Designing a nanobody against an actinomycete N-acetyltransferase

The starting design is a 119-residue nanobody (VHH) modelled against an N-acetyltransferase from Actinomycetes.

Target sequence: MSVSVREAPERKRFEVLVDDQVVGFAVYHVEDGRGAIPHTEVDPAHGGRGLASELVHTVLERARQREELILPYCPFVAAYIRKHSEYLDLVPIEERDTFGLSAVS

Starting nanobody: QVQLVESGGGLVQAGGSLRLSCAASGSIERIILMGWYRQAPGKQRELVAAILNYTTPNYADSVKGRFTISRDNAKNTVYLQMNSLKPGDTAVYYCNLRDFEENRIRKYWGQGTQVTVSS

The two are predicted to dock like this:
């Protein structure tokens, strides 16, 4: 069983694959240096939590590499960032309270 | 284009309640956030409460336990039930809607409704 994550820019998303079949995705739309993530989805037949985390981890690392900010409208992504606060600096300061990411520093 | 109409503001004594409504009309594709923000004189606009897709709402710490946000998806309407109001809640309250449509996020704001809480 192989797991990989790929960017599919023609579909405006990142995709997670199991044995070379797409089993989930995260919508990723960049405008003015900000990647909005309105929706993520993983096929329930493929276990969910581990695959979704792998997908989101890859998206956030690619955004960091590209110096893109993140608007985590998808609650799973917002929760991931809350748990992994090293990604908080990707969220514009003025939007952090809206996404439930007003950190105590 | 989307239009937002807020209602339900007014003058109320401390300890009282108000219910705000915000009805959205126009060309809406996929609402990804509906929420309430407020601005008191001399202060920056701040979050009161927001509902994102699939989620438990986010509330400002100052209103937790007193305010409840809810939405009626059939009417594209969001409500803010405000209980145990305090003078510090005095502000103009703004409805915010964010629609995801064809490769962009569109943000819409209402014109605001005044809430005044007297001591």
């Amino acid at each position: 069983m192989s797991v990989s994550v790929r960017e599919a820019p023609e579909r405006k998303r990142f995709e997670v694959l199991v044995d070379d079949q797409v089993v989930g995705f995260a919508v990723y739309h960049v405008e003015d240096g900000r990647g909005a993530i309105p929706h993520t989805e993983v096929d329930p037949a493929h276990g969910g939590r581990g695959l979704a985390s792998e997908l989101v981890h890859t998206v956030l690392e690619r955004a960091r590499q590209r110096e893109e900010l993140i608007l985590p409208y998808c609650p799973f992504v917002a929760a991931y960032i809350r748990k992994h606060s090293e990604y908080l600096d990707l969220v514009p300061i003025e939007e952090r309270d809206t996404f439930g990411l007003s950190a105590v520093s | 284009q989307v239009q937002l109409v807020e209602s339900g503001g007014g003058l109320v004594q401390a300890g009282g309640s108000l219910r705000l409504s915000c009805a959205a009309s126009g060309s809406i594709e996929r609402i990804i956030l509906m929420g309430w923000y407020r601005q008191a004189p001399g202060k920056q606009r701040e979050l009161v409460a927001a509902i994102l897709n699939y989620t438990t709402p986010n509330y400002a710490d100052s209103v937790k336990g007193r305010f409840t946000i809810s939405r009626d998806n059939a009417k594209n309407t969001v409500y803010l039930q405000m209980n145990s109001l305090k003078p510090g809640d005095t502000a103009v309250y703004y409805c915010n809607l964010r629609d995801f449509e064809e490769n962009r996020i569109r943000k819409y704001w209402g014109q605001g409704t005044q809430v005044t809480v007297s001591s």

The structures and binding effects described here, however plausible, are computed predictions and have not been measured. Numbering is sequential along each chain and follows no antibody scheme.

All three binder loops converge on target Y73: I32 and L33 from CDR1, L52 from CDR2, and R98 and I105 from CDR3. Binder R98 and K107 form salt bridges with target E95. Framework residues Y37 and L47 and CDR2 residue N58 meet the target's helical stretch around T98, while binder Y54 and T55 rest against target P75. Binder F100 lies against target H29 and P38, and binder N103 reaches target K12 and H29. Each trial mutates the best design so far, called the template, and is compared with it.

1. R98M and F100L, both in CDR3, are strongly disfavored by the calculation. Methionine still touches target Y73 but loses arginine's hydrogen bond to it and the salt bridge to target E95. Leucine keeps target P38 and trades H29 for H39. The lost polar bonds are a plausible cause, though the two mutations cannot be separated here.

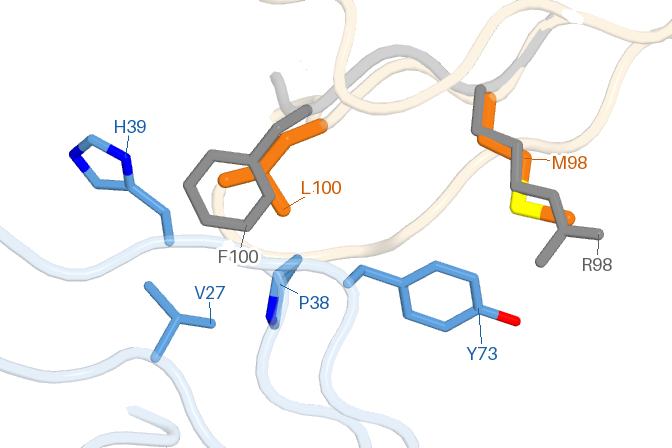
R98M and F100L near target V27, P38, H39 and Y73, with the old binder overlaid on the new pose, old side chains gray, new ones orange and target residues blue. Each close-up shows one of several predicted models, with close polar atoms joined by dashes; a bond that most other predictions lack is treated as absent in the text.

2. With L33I in CDR1, predicted affinity is lower. Either side chain touches target Y73, but binder L52 loses that contact, and CDR3 loses packing against target H29 and A36. Isoleucine branches closer to the backbone, which may disturb the fit of neighboring loops.

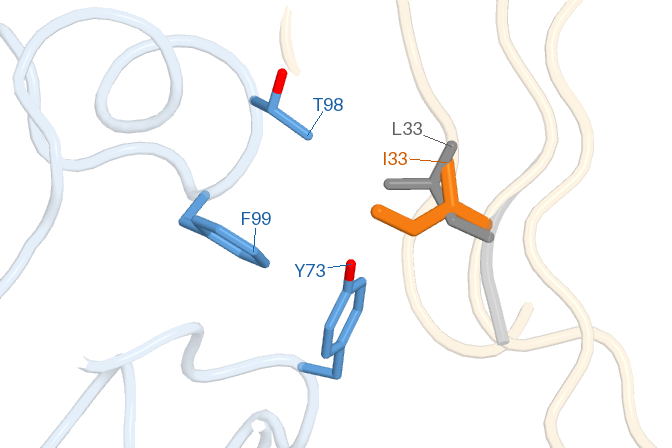
L33I beside target Y73, T98 and F99.

3. Y54Q in CDR2 is predicted to improve binding and enters the template. Tyrosine lies against target P75, whereas glutamine has no stable partner. Binder N53 now meets that proline, and binder R30 hydrogen-bonds to target H39, although some packing elsewhere is lost. Any benefit seems indirect, perhaps from the loops settling differently without the bulky ring.

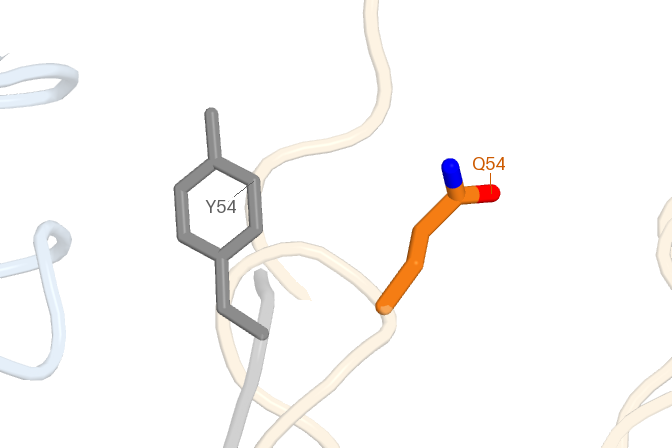
Y54Q, with the old binder overlaid on the new pose and no target residue near enough to draw.

4. The CDR3 pair R104S and I105L lowers predicted affinity. Serine only grazes the target where arginine forms a salt bridge with target E31. Leucine preserves contact with target Y73, but the backbone hydrogen bond from position 105 to E31 disappears. A looser hold on this strand may explain the result, with either mutation responsible.

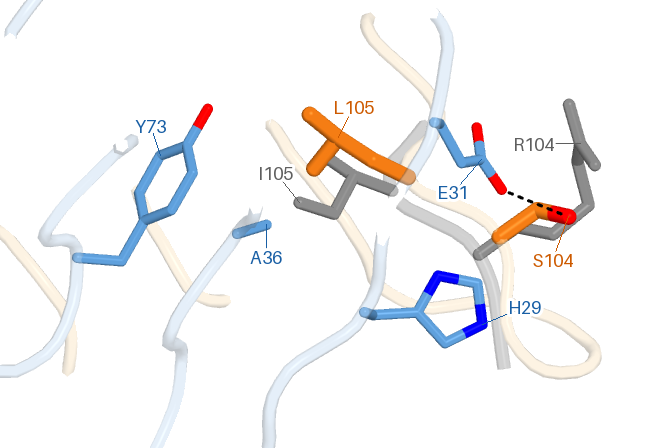
R104S and I105L with target H29, E31, A36 and Y73.

5. R98G with F100W, both in CDR3, is disfavored by the calculation. Glycine gives up all of arginine's contacts with target Y73 and E95. Tryptophan reaches further than phenylalanine, covering target V27, P38 and H39 and hydrogen-bonding to H29. Whatever the larger ring offers, it apparently cannot offset the missing arginine.

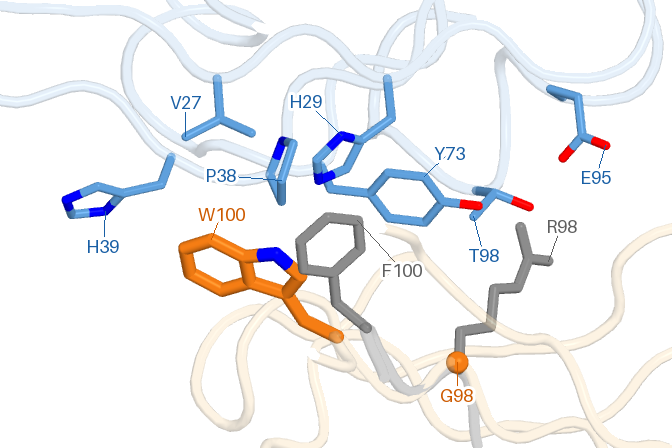
R98G and F100W among target V27, H29, P38, H39, Y73 and E95.

6. Predicted affinity is much lower with R98L and R104M in CDR3. Leucine keeps only nonpolar contact with target Y73, and methionine just brushes target H29. The salt bridges to target E95 and E31 both vanish, suggesting that hydrophobic side chains are poor substitutes opposite these acidic residues.

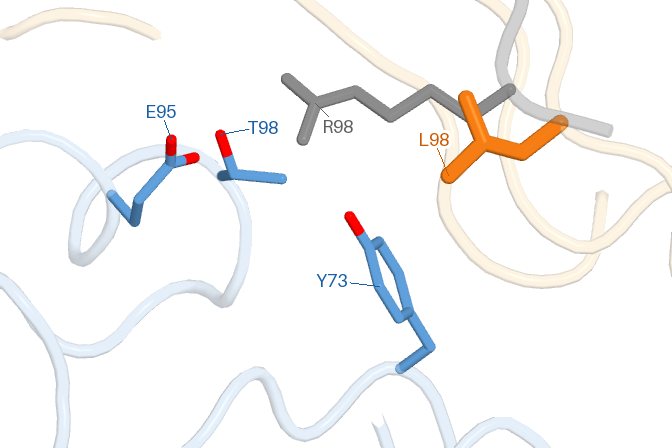
R98L with target Y73, E95 and T98.

7. R98T and R106I, also in CDR3, are predicted to impair binding severely. In the template, R98 bonds to target Y73 and E95, while R106 has no lasting target contact. The mutant cannot be placed reliably on the target, so its contacts offer no explanation.

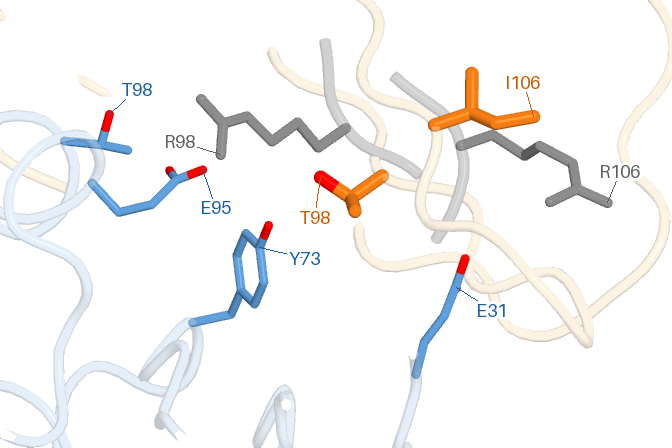
R98T and R106I with target E31, Y73, E95 and T98.

8. N103S in CDR3 leaves predicted affinity about the same, and the template keeps asparagine. Serine loses the contact with target K12 but retains the backbone hydrogen bond to target H29. A main-chain bond needs no particular side chain, which probably explains the tolerance.

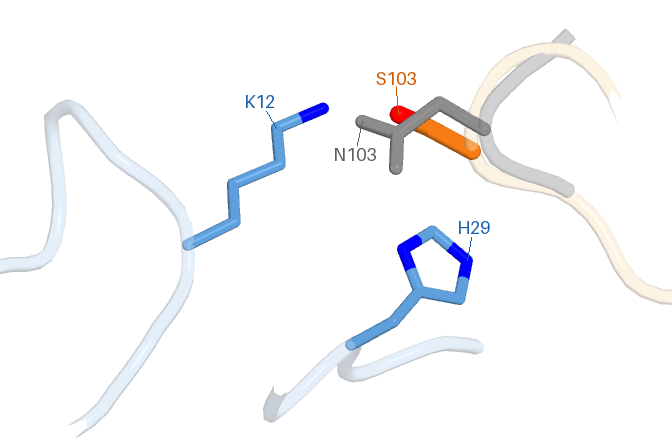
N103S beside target K12 and H29.

9. R30S in CDR1 is roughly neutral in the calculation and is not carried forward. Arginine's hydrogen bond and packing with target H39 disappear, while binder I105 regains target A36. The H39 interaction thus looks dispensable and is unlikely to explain the gain in trial 3.

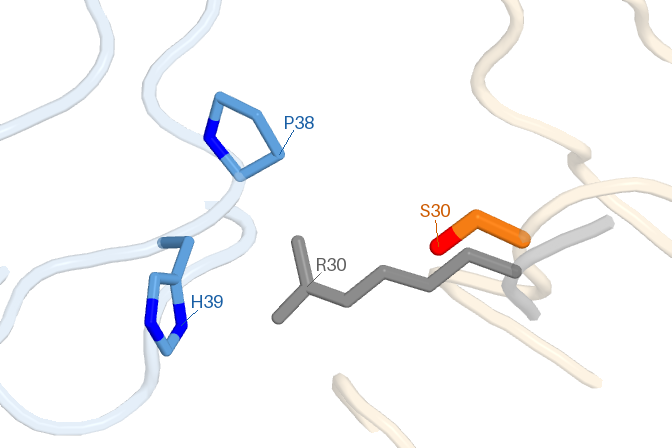
R30S near target P38 and H39.

10. R98Y alone, in CDR3, is predicted to impair binding. The new ring lies against target Y73 but replaces neither the hydrogen bond to it nor the salt bridge to target E95. Binder K107 loses its bridge to E95 too. This isolates position 98 and suggests that bulk cannot stand in for arginine's polar interactions.

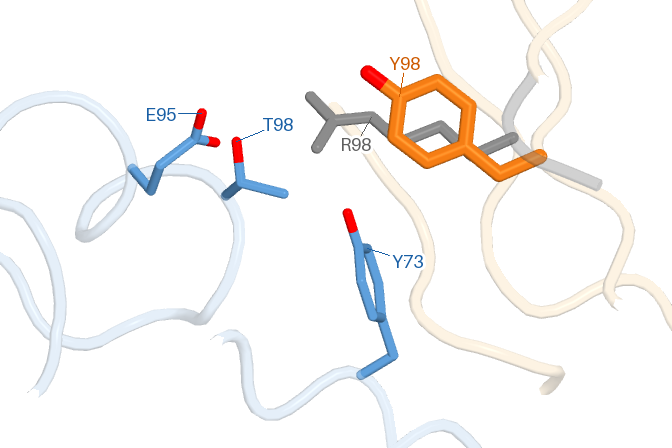
R98Y with target Y73, E95 and T98.

11. The calculation disfavors N58S in CDR2. Asparagine hydrogen-bonds to the backbone of target T98 and fits against target G100. Serine bonds to the target backbone at D97, T98 and G100, but loses that packing. Extra hydrogen bonds need not help, and asparagine's length and shape may matter more here.

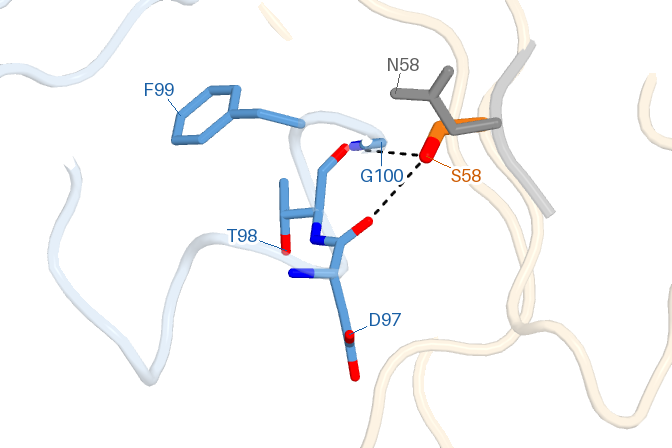
N58S beside target D97, T98, F99 and G100.

12. Combining R30N in CDR1 with R98N in CDR3 makes predicted affinity much lower. Binder N30 lets go of target H39, while N98 keeps a hydrogen bond to target Y73 without the packing or the salt bridge to target E95. Since R30S is tolerated, position 98 is the likelier cause.

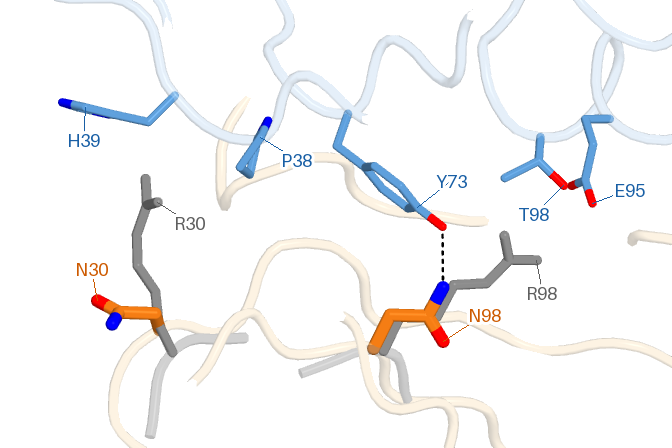
R30N and R98N with target P38, H39, Y73 and E95.

13. R30T in CDR1 with R98L in CDR3 is strongly disfavored by the calculation. Threonine loses target H39, and leucine retains only packing against target Y73. Binder K107 also parts from target E95, leaving that carboxylate without either positive partner, which probably matters more than the change in CDR1.

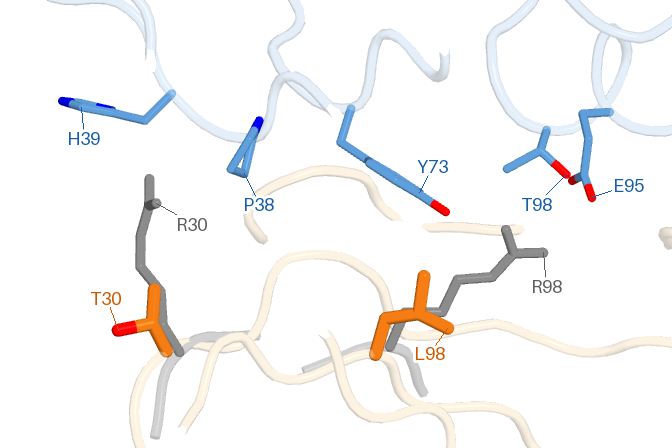
R30T and R98L with target P38, H39, Y73 and E95.

14. N58D in CDR2 is predicted to impair binding greatly. Aspartate hydrogen-bonds to the backbone of target G100 but loses the bond to target T98 and, like serine, the packing against G100. It resembles asparagine in size, so the added harm may come from replacing a hydrogen-bond donor with a negative charge near target D97 and backbone carbonyls.

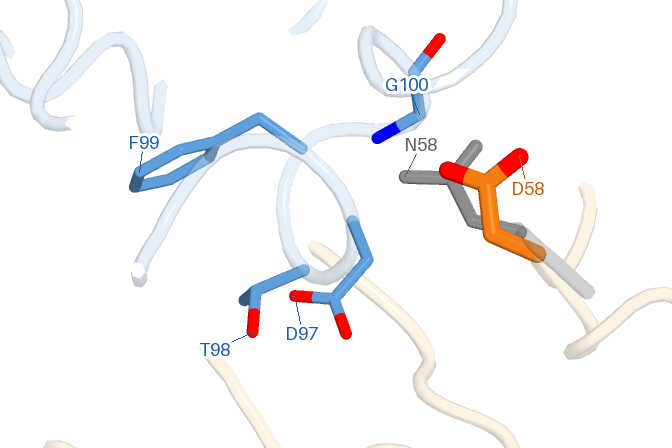
N58D beside target D97, T98, F99 and G100.

15. With F100W alone in CDR3, predicted affinity is higher, and the mutation joins the template. Phenylalanine touches target H29 and P38, whereas tryptophan spans target V27, P38 and H39 and hydrogen-bonds to H29. Its broader ring and NH donor seem to suit this partly polar patch, even though binder R30 releases H39. Trial 5 differs only by R98G, so that mutation accounts for the loss there.

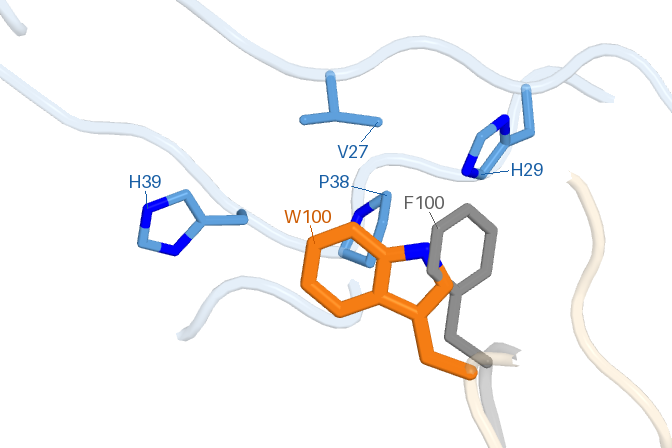
F100W with target V27, H29, P38 and H39.

16. L52V in CDR2 and E102D in CDR3 are together favored by the calculation, and both enter the template. Valine keeps leucine's contacts with target Y73 and F99 and adds T98. Where glutamate only skims target H29, aspartate makes a backbone hydrogen bond to it. Binder N53 also regains a bond to the backbone of target P38. Shorter side chains may let the loops sit closer, but neither mutation can be credited alone.

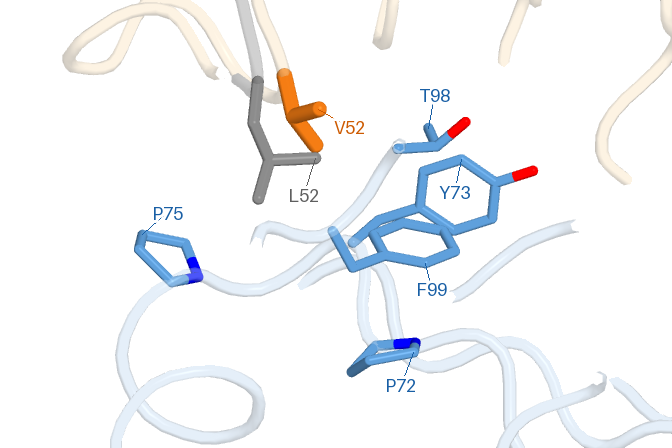
L52V among target P72, Y73, P75, T98 and F99.

17. L33Y in CDR1 sharply lowers predicted affinity. Tyrosine touches target T98 instead of Y73, while binder L47 and N58 lose their packing against target T98 and G100, respectively. Taken with L33I, this suggests a space fitted to leucine's size and shape.

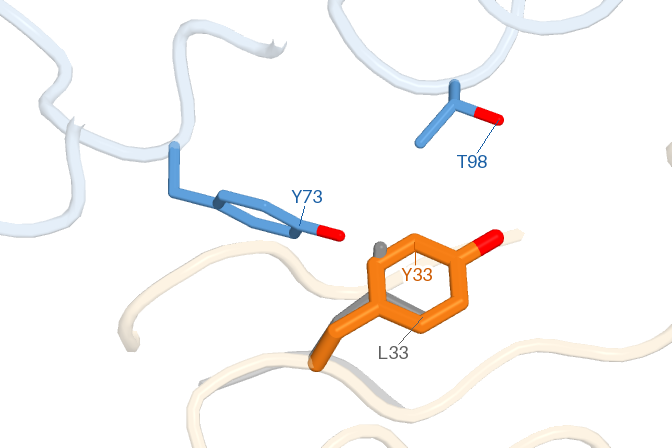
L33Y beside target Y73 and T98.

18. R98S in CDR3 is heavily disfavored by the calculation. Serine retains both packing and a hydrogen bond with target Y73, but loses the salt bridge to target E95. Contact with Y73 therefore appears insufficient without arginine's reach and charge.

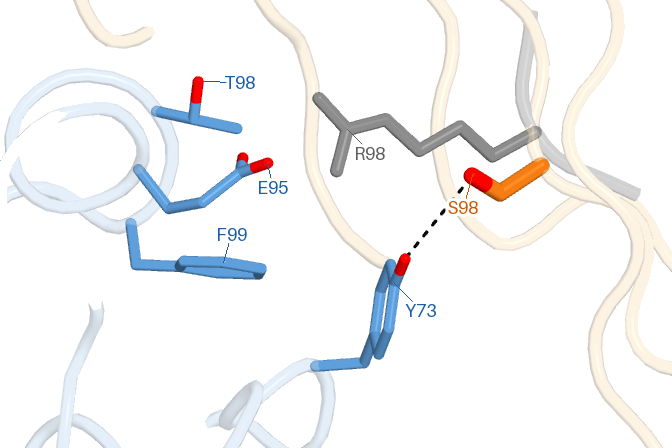
R98S with target Y73, E95, T98 and F99.

The best design is the template from trial 16, carrying L52V, Y54Q, F100W and E102D. Its predicted affinity is much higher than that of the starting design, and its interface is modelled with confidence.

Final nanobody: QVQLVESGGGLVQAGGSLRLSCAASGSIERIILMGWYRQAPGKQRELVAAIVNQTTPNYADSVKGRFTISRDNAKNTVYLQMNSLKPGDTAVYYCNLRDWEDNRIRKYWGQGTQVTVSS

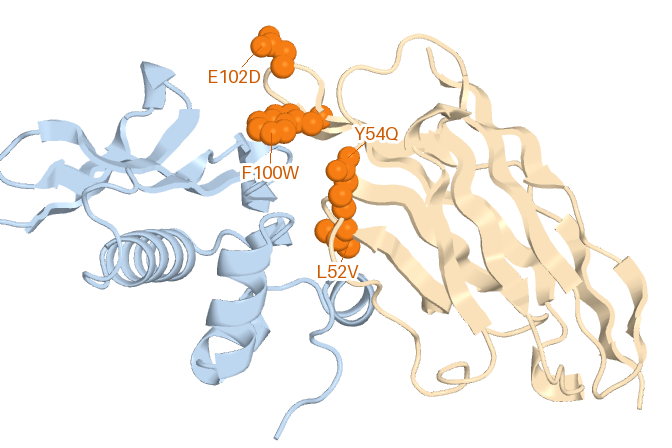
The whole final complex, with the target pale blue, the binder pale orange and side chains that differ from the start as orange spheres.

The predictions favor a binder that surrounds target Y73 and supplies positive charge to target E95. Arginine at binder position 98 does both, and every design replacing it is disfavored, whether the substitute is small, polar, aliphatic or aromatic. Leucine is preferred at binder position 33, against target Y73, and asparagine at 58, against the target backbone from T98 to G100. At binder position 100, tryptophan offers a broad ring and a hydrogen bond to the patch formed by target V27, H29, P38 and H39.

Around this core, the calculation favors binder Q54 and the pairing of V52 with D102, and it tolerates serine at 30 or 103. It argues against isoleucine or tyrosine at 33, serine or especially aspartate at 58, and the paired change at 104 and 105 that releases target E31. Above all, the predictions favor keeping the salt bridge between binder R98 and target E95.